Our target is arsenate reductase: MLEVYLGNNTNTNQDLLTILTTYGVAYRCTKACEVNREIILSLFAKTTDCFELLSPRFLRFKSQYSISLNEMIQLILQKPDQNLRLPLIVCQNHVYPAIGLDEVRTFLPRQVKEELFQASLMKQVTG

We start from this 76-residue minibinder: GPLTFEEQRALLELYFGQPFTDEQVLEFRFDFRLYLGRHGLEDTEEAMVEVVREIRRRRRPGEPVDEAIDEWFREN

The predicted pose of the binder on its target:
Amino acid sequence: MLEVYLGNNTNTNQDLLTILTTYGVAYRCTKACEVNREIILSLFAKTTDCFELLSPRFLRFKSQYSISLNEMIQLILQKPDQNLRLPLIVCQNHVYPAIGLDEVRTFLPRQVKEELFQASLMKQVTG
Amino acid sequence: GPLTFEEQRALLELYFGQPFTDEQVLEFRFDFRLYLGRHGLEDTEEAMVEVVREIRRRRRPGEPVDEAIDEWFREN
């Protein structure tokens, strides 16, 4: 089962979830407004570099080496929809930030991925 | 390459001889990541072992481990 953390773009969210639903991938969703301290700690535990989960705008604070983990979490939680690279997916204890429609395909069963790749090749040849 | 969260917990608990909570491991990972960036170091087991050995060496008798860790990263 995938854990999906949704961004603010409703159309992108719907397209991503439609792909997962269409191909029978189990998932649960969390909205950006539901992100809390415990979620941030859980995400950080599943990545080697927590800064990879943070938006470029938020990364400007990286030069502030005196900032503590607690202070960083408080800043993230002021605007989690802007400060995290959403949407992101948690799968098998790994976090995949900034998931787009192409990247979501990596979570589909191998047989489905092969069928979609073959269909894409046929479209290029016939179109 | 980089240690997983549980591998880092195991290493911290081995070298300091006490349990570490999830939050304590995360605090170390955060400070360690900043340390690597300041010194241009790669995230490796060897880099972490070096840091942990130095913290242990400088830790005073009876000093809480969390204070020794925080002080070391503040100075380095």

All the structures and binding effects that follow are computed predictions, not laboratory measurements.

## Candidate 1: F30D

For F30D, in the binder's second helix, the model expects binding to fall. In the starting design, our first parent, Phe30 nestles among the target's Phe51, Ser68, Leu69 and Met72. With aspartate there, the model cannot place the binder reliably. A largely greasy pocket probably offers a charged group little in return for the water it must shed. We keep phenylalanine.

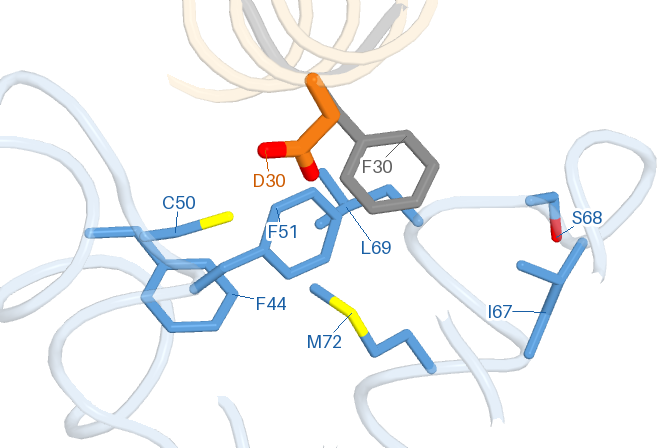
F30D overlaid on the parent's pose, with the old side chain in gray, the new one in orange, and target residues including Phe51, Leu69 and Met72 in blue. Dashes in these pictures mark polar contacts in a single prediction; the text follows the consensus of the predictions, so the two can differ.

## Candidate 2: L34G

With L34G in place, predicted binding is weaker than for the parent. The binder's Leu34, one turn along from Phe30, rests against the target's Phe51, and with glycine the docking becomes uncertain. Glycine removes the hydrophobic side chain and also tends to loosen helices, so either effect could be responsible. Leucine stays.

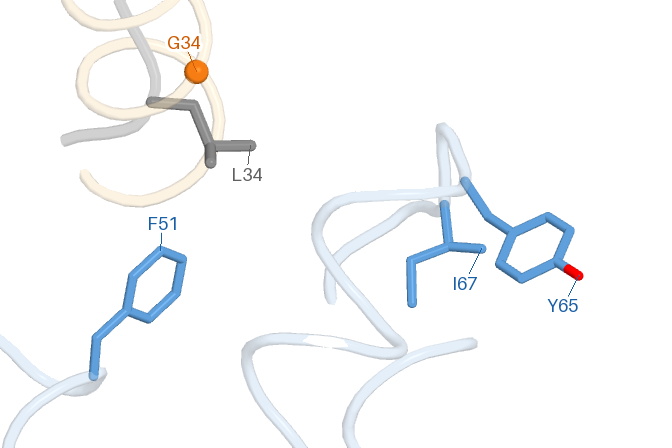
L34G beside the target's Phe51, Tyr65 and Ile67.

## Candidate 3: E50D

The computed outcome for E50D, set against the parent, is a wash. This position lies in the binder's third helix, and neither glutamate nor aspartate keeps up any contact with the target. Shortening the side chain while preserving its charge presumably changes little that the target can sense, and we stay with the parent.

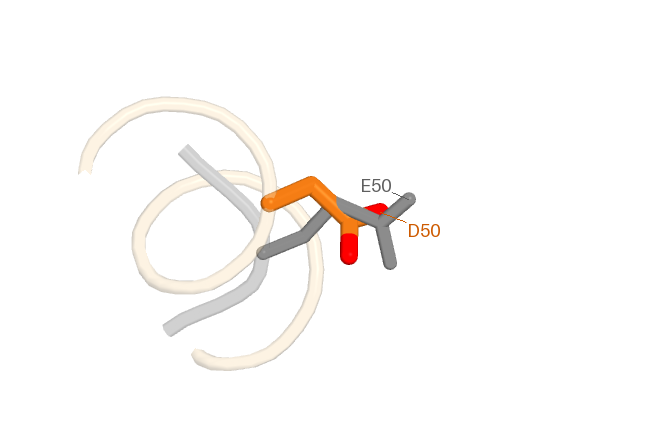
E50D, with no target residue near enough to show.

## Candidate 4: R33N

R33N likely favors complex formation, and by a wide predicted margin. Arg33, in the binder's second helix, lies against the target's Asp49 and Phe51 and forms a salt bridge with that aspartate. Asparagine trades these for a hydrogen bond to the backbone of the target's Thr48, while the binder's Arg29 loses its bond to the target backbone at Thr47.

Why might that trade pay? Exposed salt bridges are often worth little, and a short amide can meet this target loop with less flexibility to give up than arginine. This candidate becomes the parent.

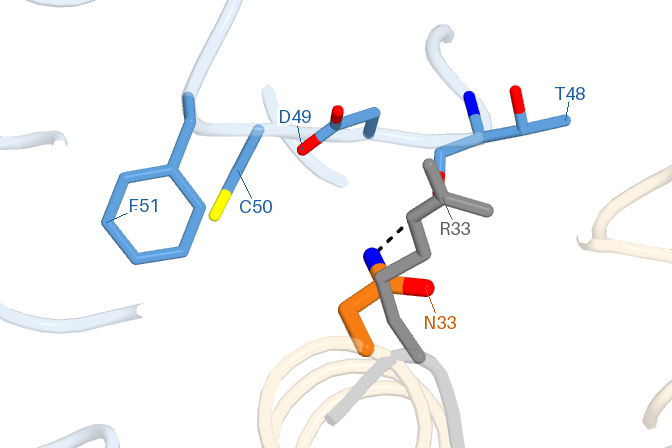
R33N with the target's Thr48, Asp49, Cys50 and Phe51.

## Candidate 5: F5E

The F5E variant's modelled affinity is far lower than the parent's. Phe5, in the binder's first helix, covers the target's Ala45. Glutamate only grazes that alanine, and the binder's Phe30 also loses touch with the target's Phe51. A carboxylate is a poor partner for a methyl group, and the disturbance appears to spread to the pocket. We retain Phe5.

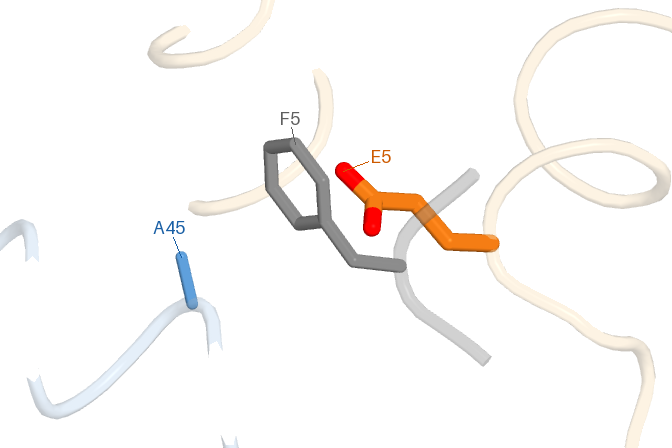
F5E next to the target's Ala45.

## Candidate 6: F30M

For F30M, the model expects binding to fall sharply. In the current parent, the binder's Phe30 is surrounded by the target's Cys50, Phe51, Ile67, Ser68, Leu69 and Met72. Methionine leaves us without a trustworthy arrangement of the complex. It is hydrophobic too, so the pocket seems to need something more, perhaps the flat, rigid shape of a ring. We discard the mutation.

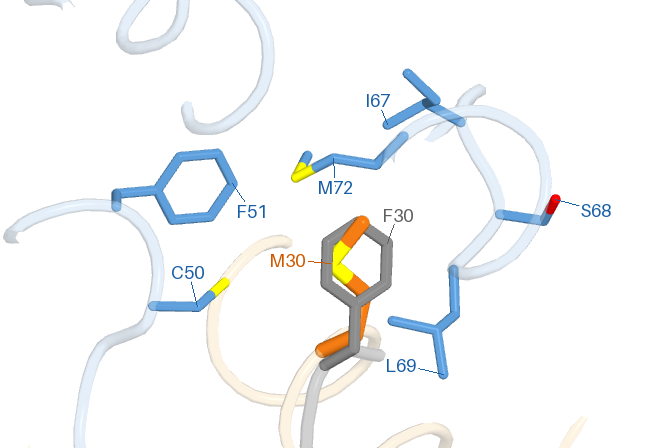
F30M among target residues including Cys50, Phe51, Ile67 and Met72.

## Candidate 7: F30W

With F30W in place, binding is predicted to be weaker than for the parent. Tryptophan keeps the neighbors that phenylalanine has, reaches the target's Phe44, and hydrogen bonds to the backbone of the target's Ile67. The binder's Arg29 also regains its bond to the target's Thr47.

These added contacts don't explain the loss. Possibly the larger ring fits only with some strain. Phe30 remains.

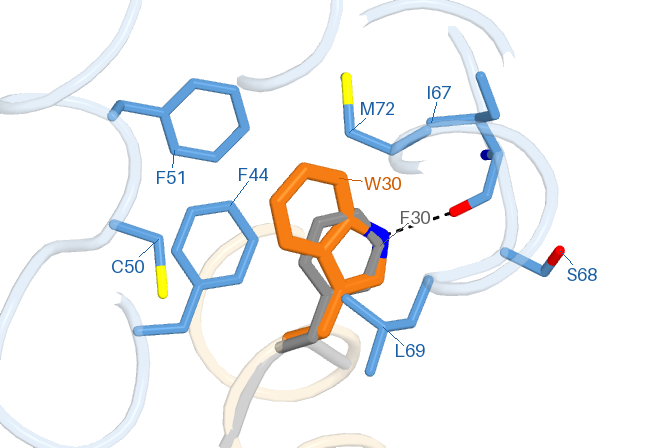
F30W among target residues including Phe44, Phe51, Ile67 and Leu69.

## Candidate 8: P2R

The predicted outcome for P2R, compared with the parent, is a loss. Pro2, in the binder's opening loop, leans on the target's Thr48, whereas arginine finds no lasting partner. Proline's compact ring restricts the backbone and may hold this end of the chain against the target in a way that a long, mobile side chain cannot. We keep proline.

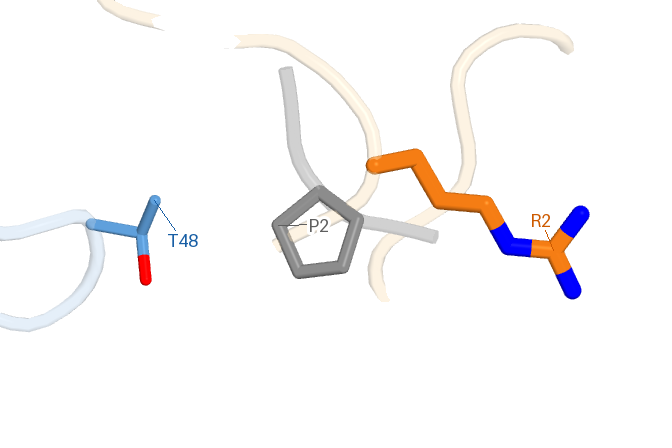
P2R near the target's Thr48.

## Candidate 9: N33H

N33H likely disfavors complex formation, according to the model. The binder's Asn33 bonds to the target backbone at Thr48, while histidine instead sits against the target's Asp49 and hydrogen bonds to it. The link from the binder's Arg29 to the target's Thr47 returns as well. Arginine and histidine both engage Asp49 and both trail asparagine, which suggests that a small side chain bonding to the Thr48 backbone suits this spot better. Asn33 stays.

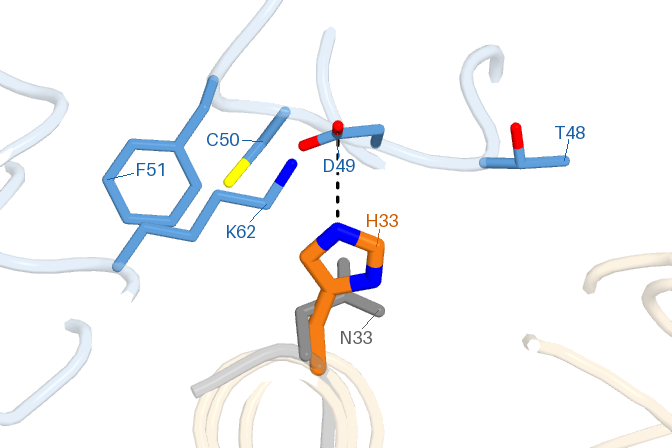
N33H with target residues including Thr48, Asp49 and Phe51.

## Candidate 10: R38Y

Seemingly, the R38Y variant has lower affinity than the parent, as computed. The binder's Arg38, late in the second helix, just brushes the target's Lys62. Tyrosine settles against the target's Tyr65, and the binder's Arg29 again picks up the target backbone at Thr47. Replacing a meeting of like charges with an aromatic contact sounds attractive, so the contacts leave this result unexplained. The parent is unchanged.

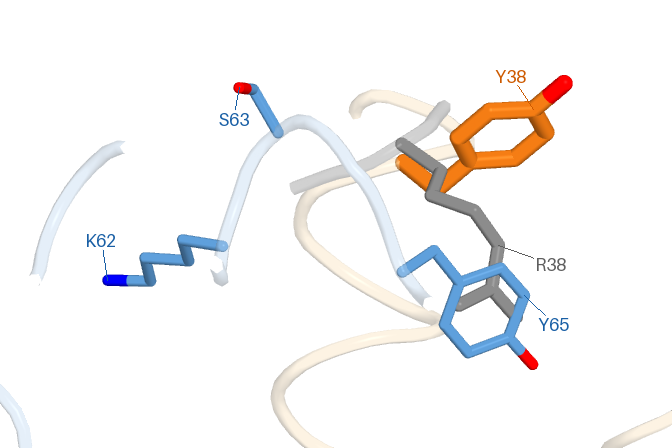
R38Y beside the target's Lys62, Ser63 and Tyr65.

## Candidate 11: R29L

For R29L, the model expects binding to drop. In the parent, Arg29 reaches from the second helix to hydrogen bond with the backbone of the target's Thr48. Leucine makes no consistent contact, and the binder's Pro2 slips away from Thr48 too. The binder appears to give up part of its hold on this loop and receive nothing in exchange, so we set the mutation aside.

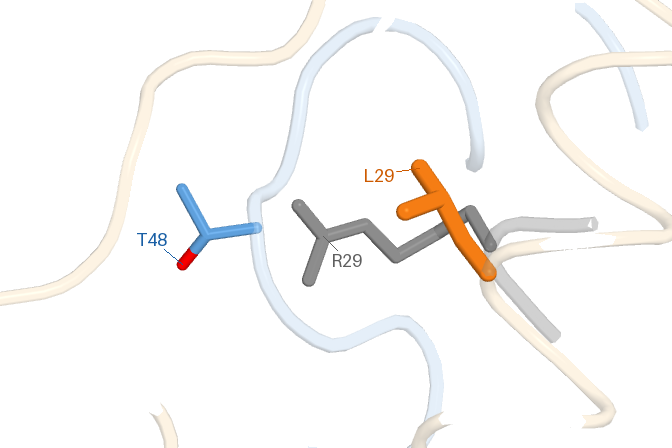
R29L near the target's Thr48.

## Candidate 12: L34A

With L34A in place, modelled binding is far weaker than for the parent. The binder's Leu34 now lies against both Phe51 and Lys62 of the target, and with alanine the model finds no dependable binding mode. Alanine is comfortable in helices, so helix loosening, one of our explanations for glycine, is unlikely to cover both results. The shared problem is probably the missing hydrophobic bulk. We hold on to leucine.

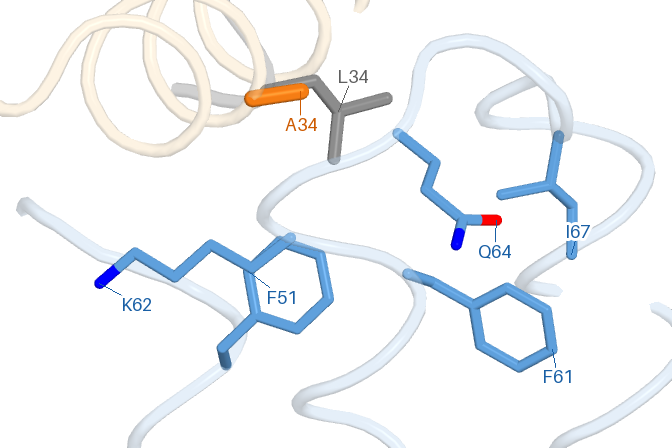
L34A with target residues including Phe51, Phe61 and Lys62.

## Candidate 13: R29M

The computed outcome for R29M, relative to the parent, is a gain. The binder gives up the hydrogen bond from Arg29 to the target's Thr48 backbone, and methionine makes only glancing contact with the target's Phe44 and Thr47.

Such light contacts hardly settle the reason. Removing the charge is not sufficient, since leucine does that too. Perhaps methionine's flexible, unbranched chain fits along the edge of the site where branched leucine cannot. Our new parent carries R29M together with R33N.

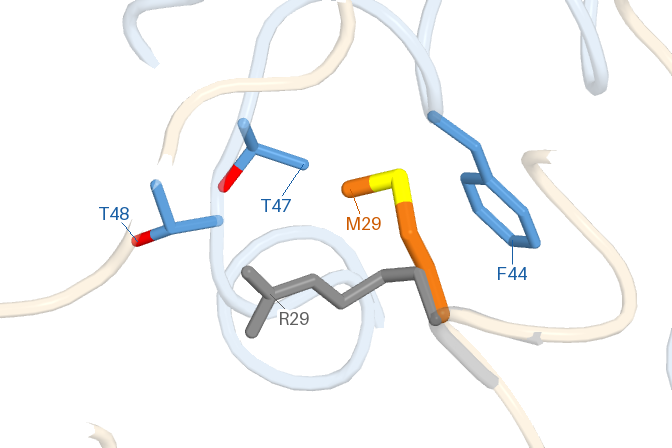
R29M beside the target's Phe44, Thr47 and Thr48.

## Candidate 14: E23S

E23S is predicted to disfavor complex formation. Glu23, early in the binder's second helix, forms a salt bridge with the target's Arg37. Serine is short and neutral, and it has no persistent contact with the target. This charge pair seems to earn its place, unlike the one we gave up at binder position 33, so we keep glutamate.

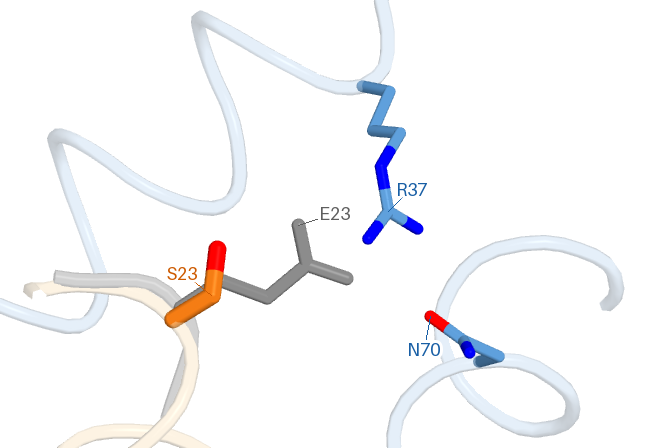
E23S with the target's Arg37 and Asn70.

## Candidate 15: F30D

Made on the present parent, F30D seemingly gives far lower affinity in the model. The binder's Phe30 still occupies the pocket lined by the target's Cys50, Phe51, Ile67, Ser68, Leu69 and Met72, and aspartate again leaves the binder's placement in doubt. The gains at binder positions 29 and 33 apparently cannot make up for exchanging this ring for a charge. The parent stands.

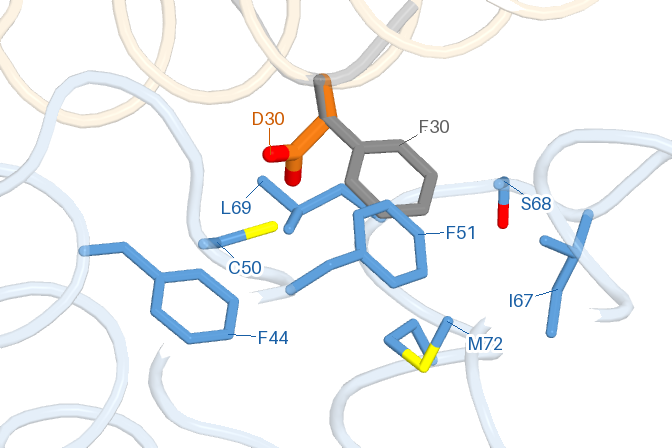
F30D overlaid on the parent's pose, among target residues including Phe51, Ile67, Leu69 and Met72.

## Candidate 16: P2L

For P2L, the model expects binding to weaken. Leucine fails to maintain the contact between the binder's Pro2 and the target's Thr48. At the other end of the binder, Phe73 and Arg74 come to rest on the target's Tyr65, without offsetting the loss. A charged and a hydrophobic replacement have now both fallen short, which points to proline's shape or rigidity. Pro2 stays.

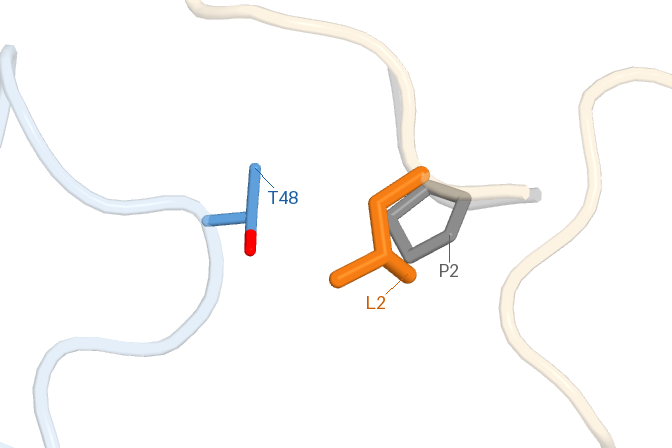
P2L next to the target's Thr48.

## Candidate 17: D43Q

With D43Q in place, predicted binding is stronger than for the parent. Asp43, in the loop after the binder's second helix, only skims the target's Thr48, whereas glutamine hydrogen bonds to that residue's backbone. Glutamine is longer and, unlike aspartate, can donate a hydrogen bond, which plausibly explains the gain. Removing a negative charge from the vicinity of the target's Asp49 may also help. We adopt the mutation.

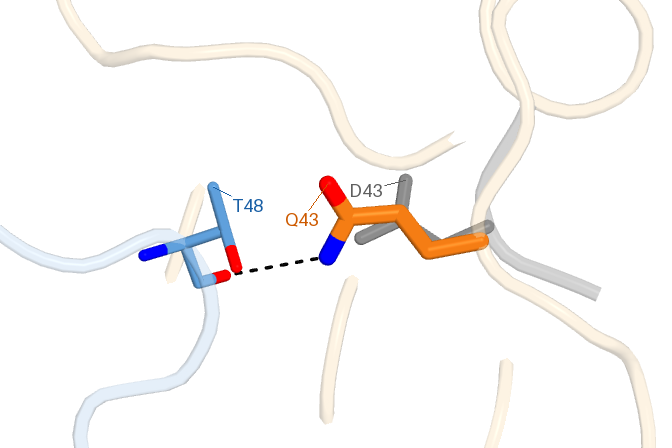
D43Q beside the target's Thr48.

## Candidate 18: F5K

The modelled outcome for F5K, against this new parent, is a large loss. Lysine still lies against the target's Ala45, as the binder's Phe5 does, but the hydrogen bond from the binder's Gln43 to the target's Thr48 disappears. Charges of either sign thus fare badly at position 5, and each disrupts a contact elsewhere. We can infer that the broad, nonpolar ring helps seat the binder as a whole, and we keep it.

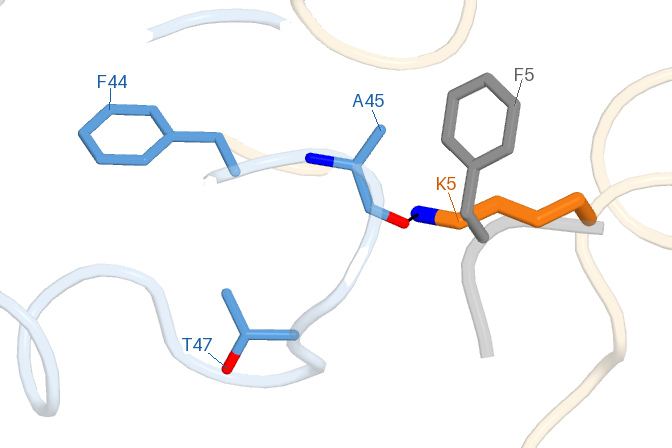
F5K with the target's Phe44, Ala45 and Thr47.

## What this target wants

The best design overall carries R29M, R33N and D43Q. The model is confident of its interface and predicts far better binding than for the starting design.

Here is its sequence: GPLTFEEQRALLELYFGQPFTDEQVLEFMFDFNLYLGRHGLEQTEEAMVEVVREIRRRRRPGEPVDEAIDEWFREN

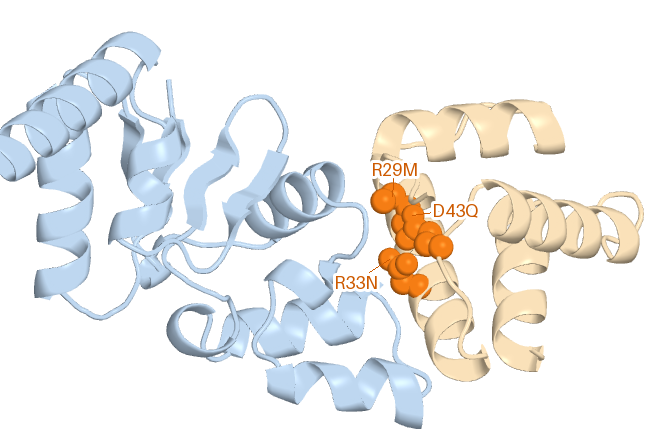
The whole final complex, with the target in pale blue, the binder in pale orange, and the side chains changed by R29M, R33N and D43Q as orange spheres.

The predictions favor a hydrophobic center on the binder's second helix. That means phenylalanine at position 30, filling the target pocket around Phe51, Ile67, Leu69 and Met72, and leucine's bulk at 34, against the target's Phe51 and Lys62. The binder's Leu26 meets the target's Leu41, Phe44 and Ala45, and its Glu27 meets the target's Leu69, though neither position is tested here.

Around that center, they favor neutral amides at binder positions 33 and 43, bonding to the backbone of the target's Thr48, and methionine over arginine or leucine at 29. They also favor keeping the binder's Pro2, Phe5 and Glu23, opposite the target's Thr48, Ala45 and Arg37, respectively.

On the binder, the predictions argue against a charge at position 5, aspartate, methionine or tryptophan at 30, a small residue at 34, and giving up Pro2 or the Glu23 salt bridge. Finally, they caution us against judging a mutation by the contacts it adds: tryptophan at 30 and tyrosine at 38 both make new ones, and both are expected to bind more weakly.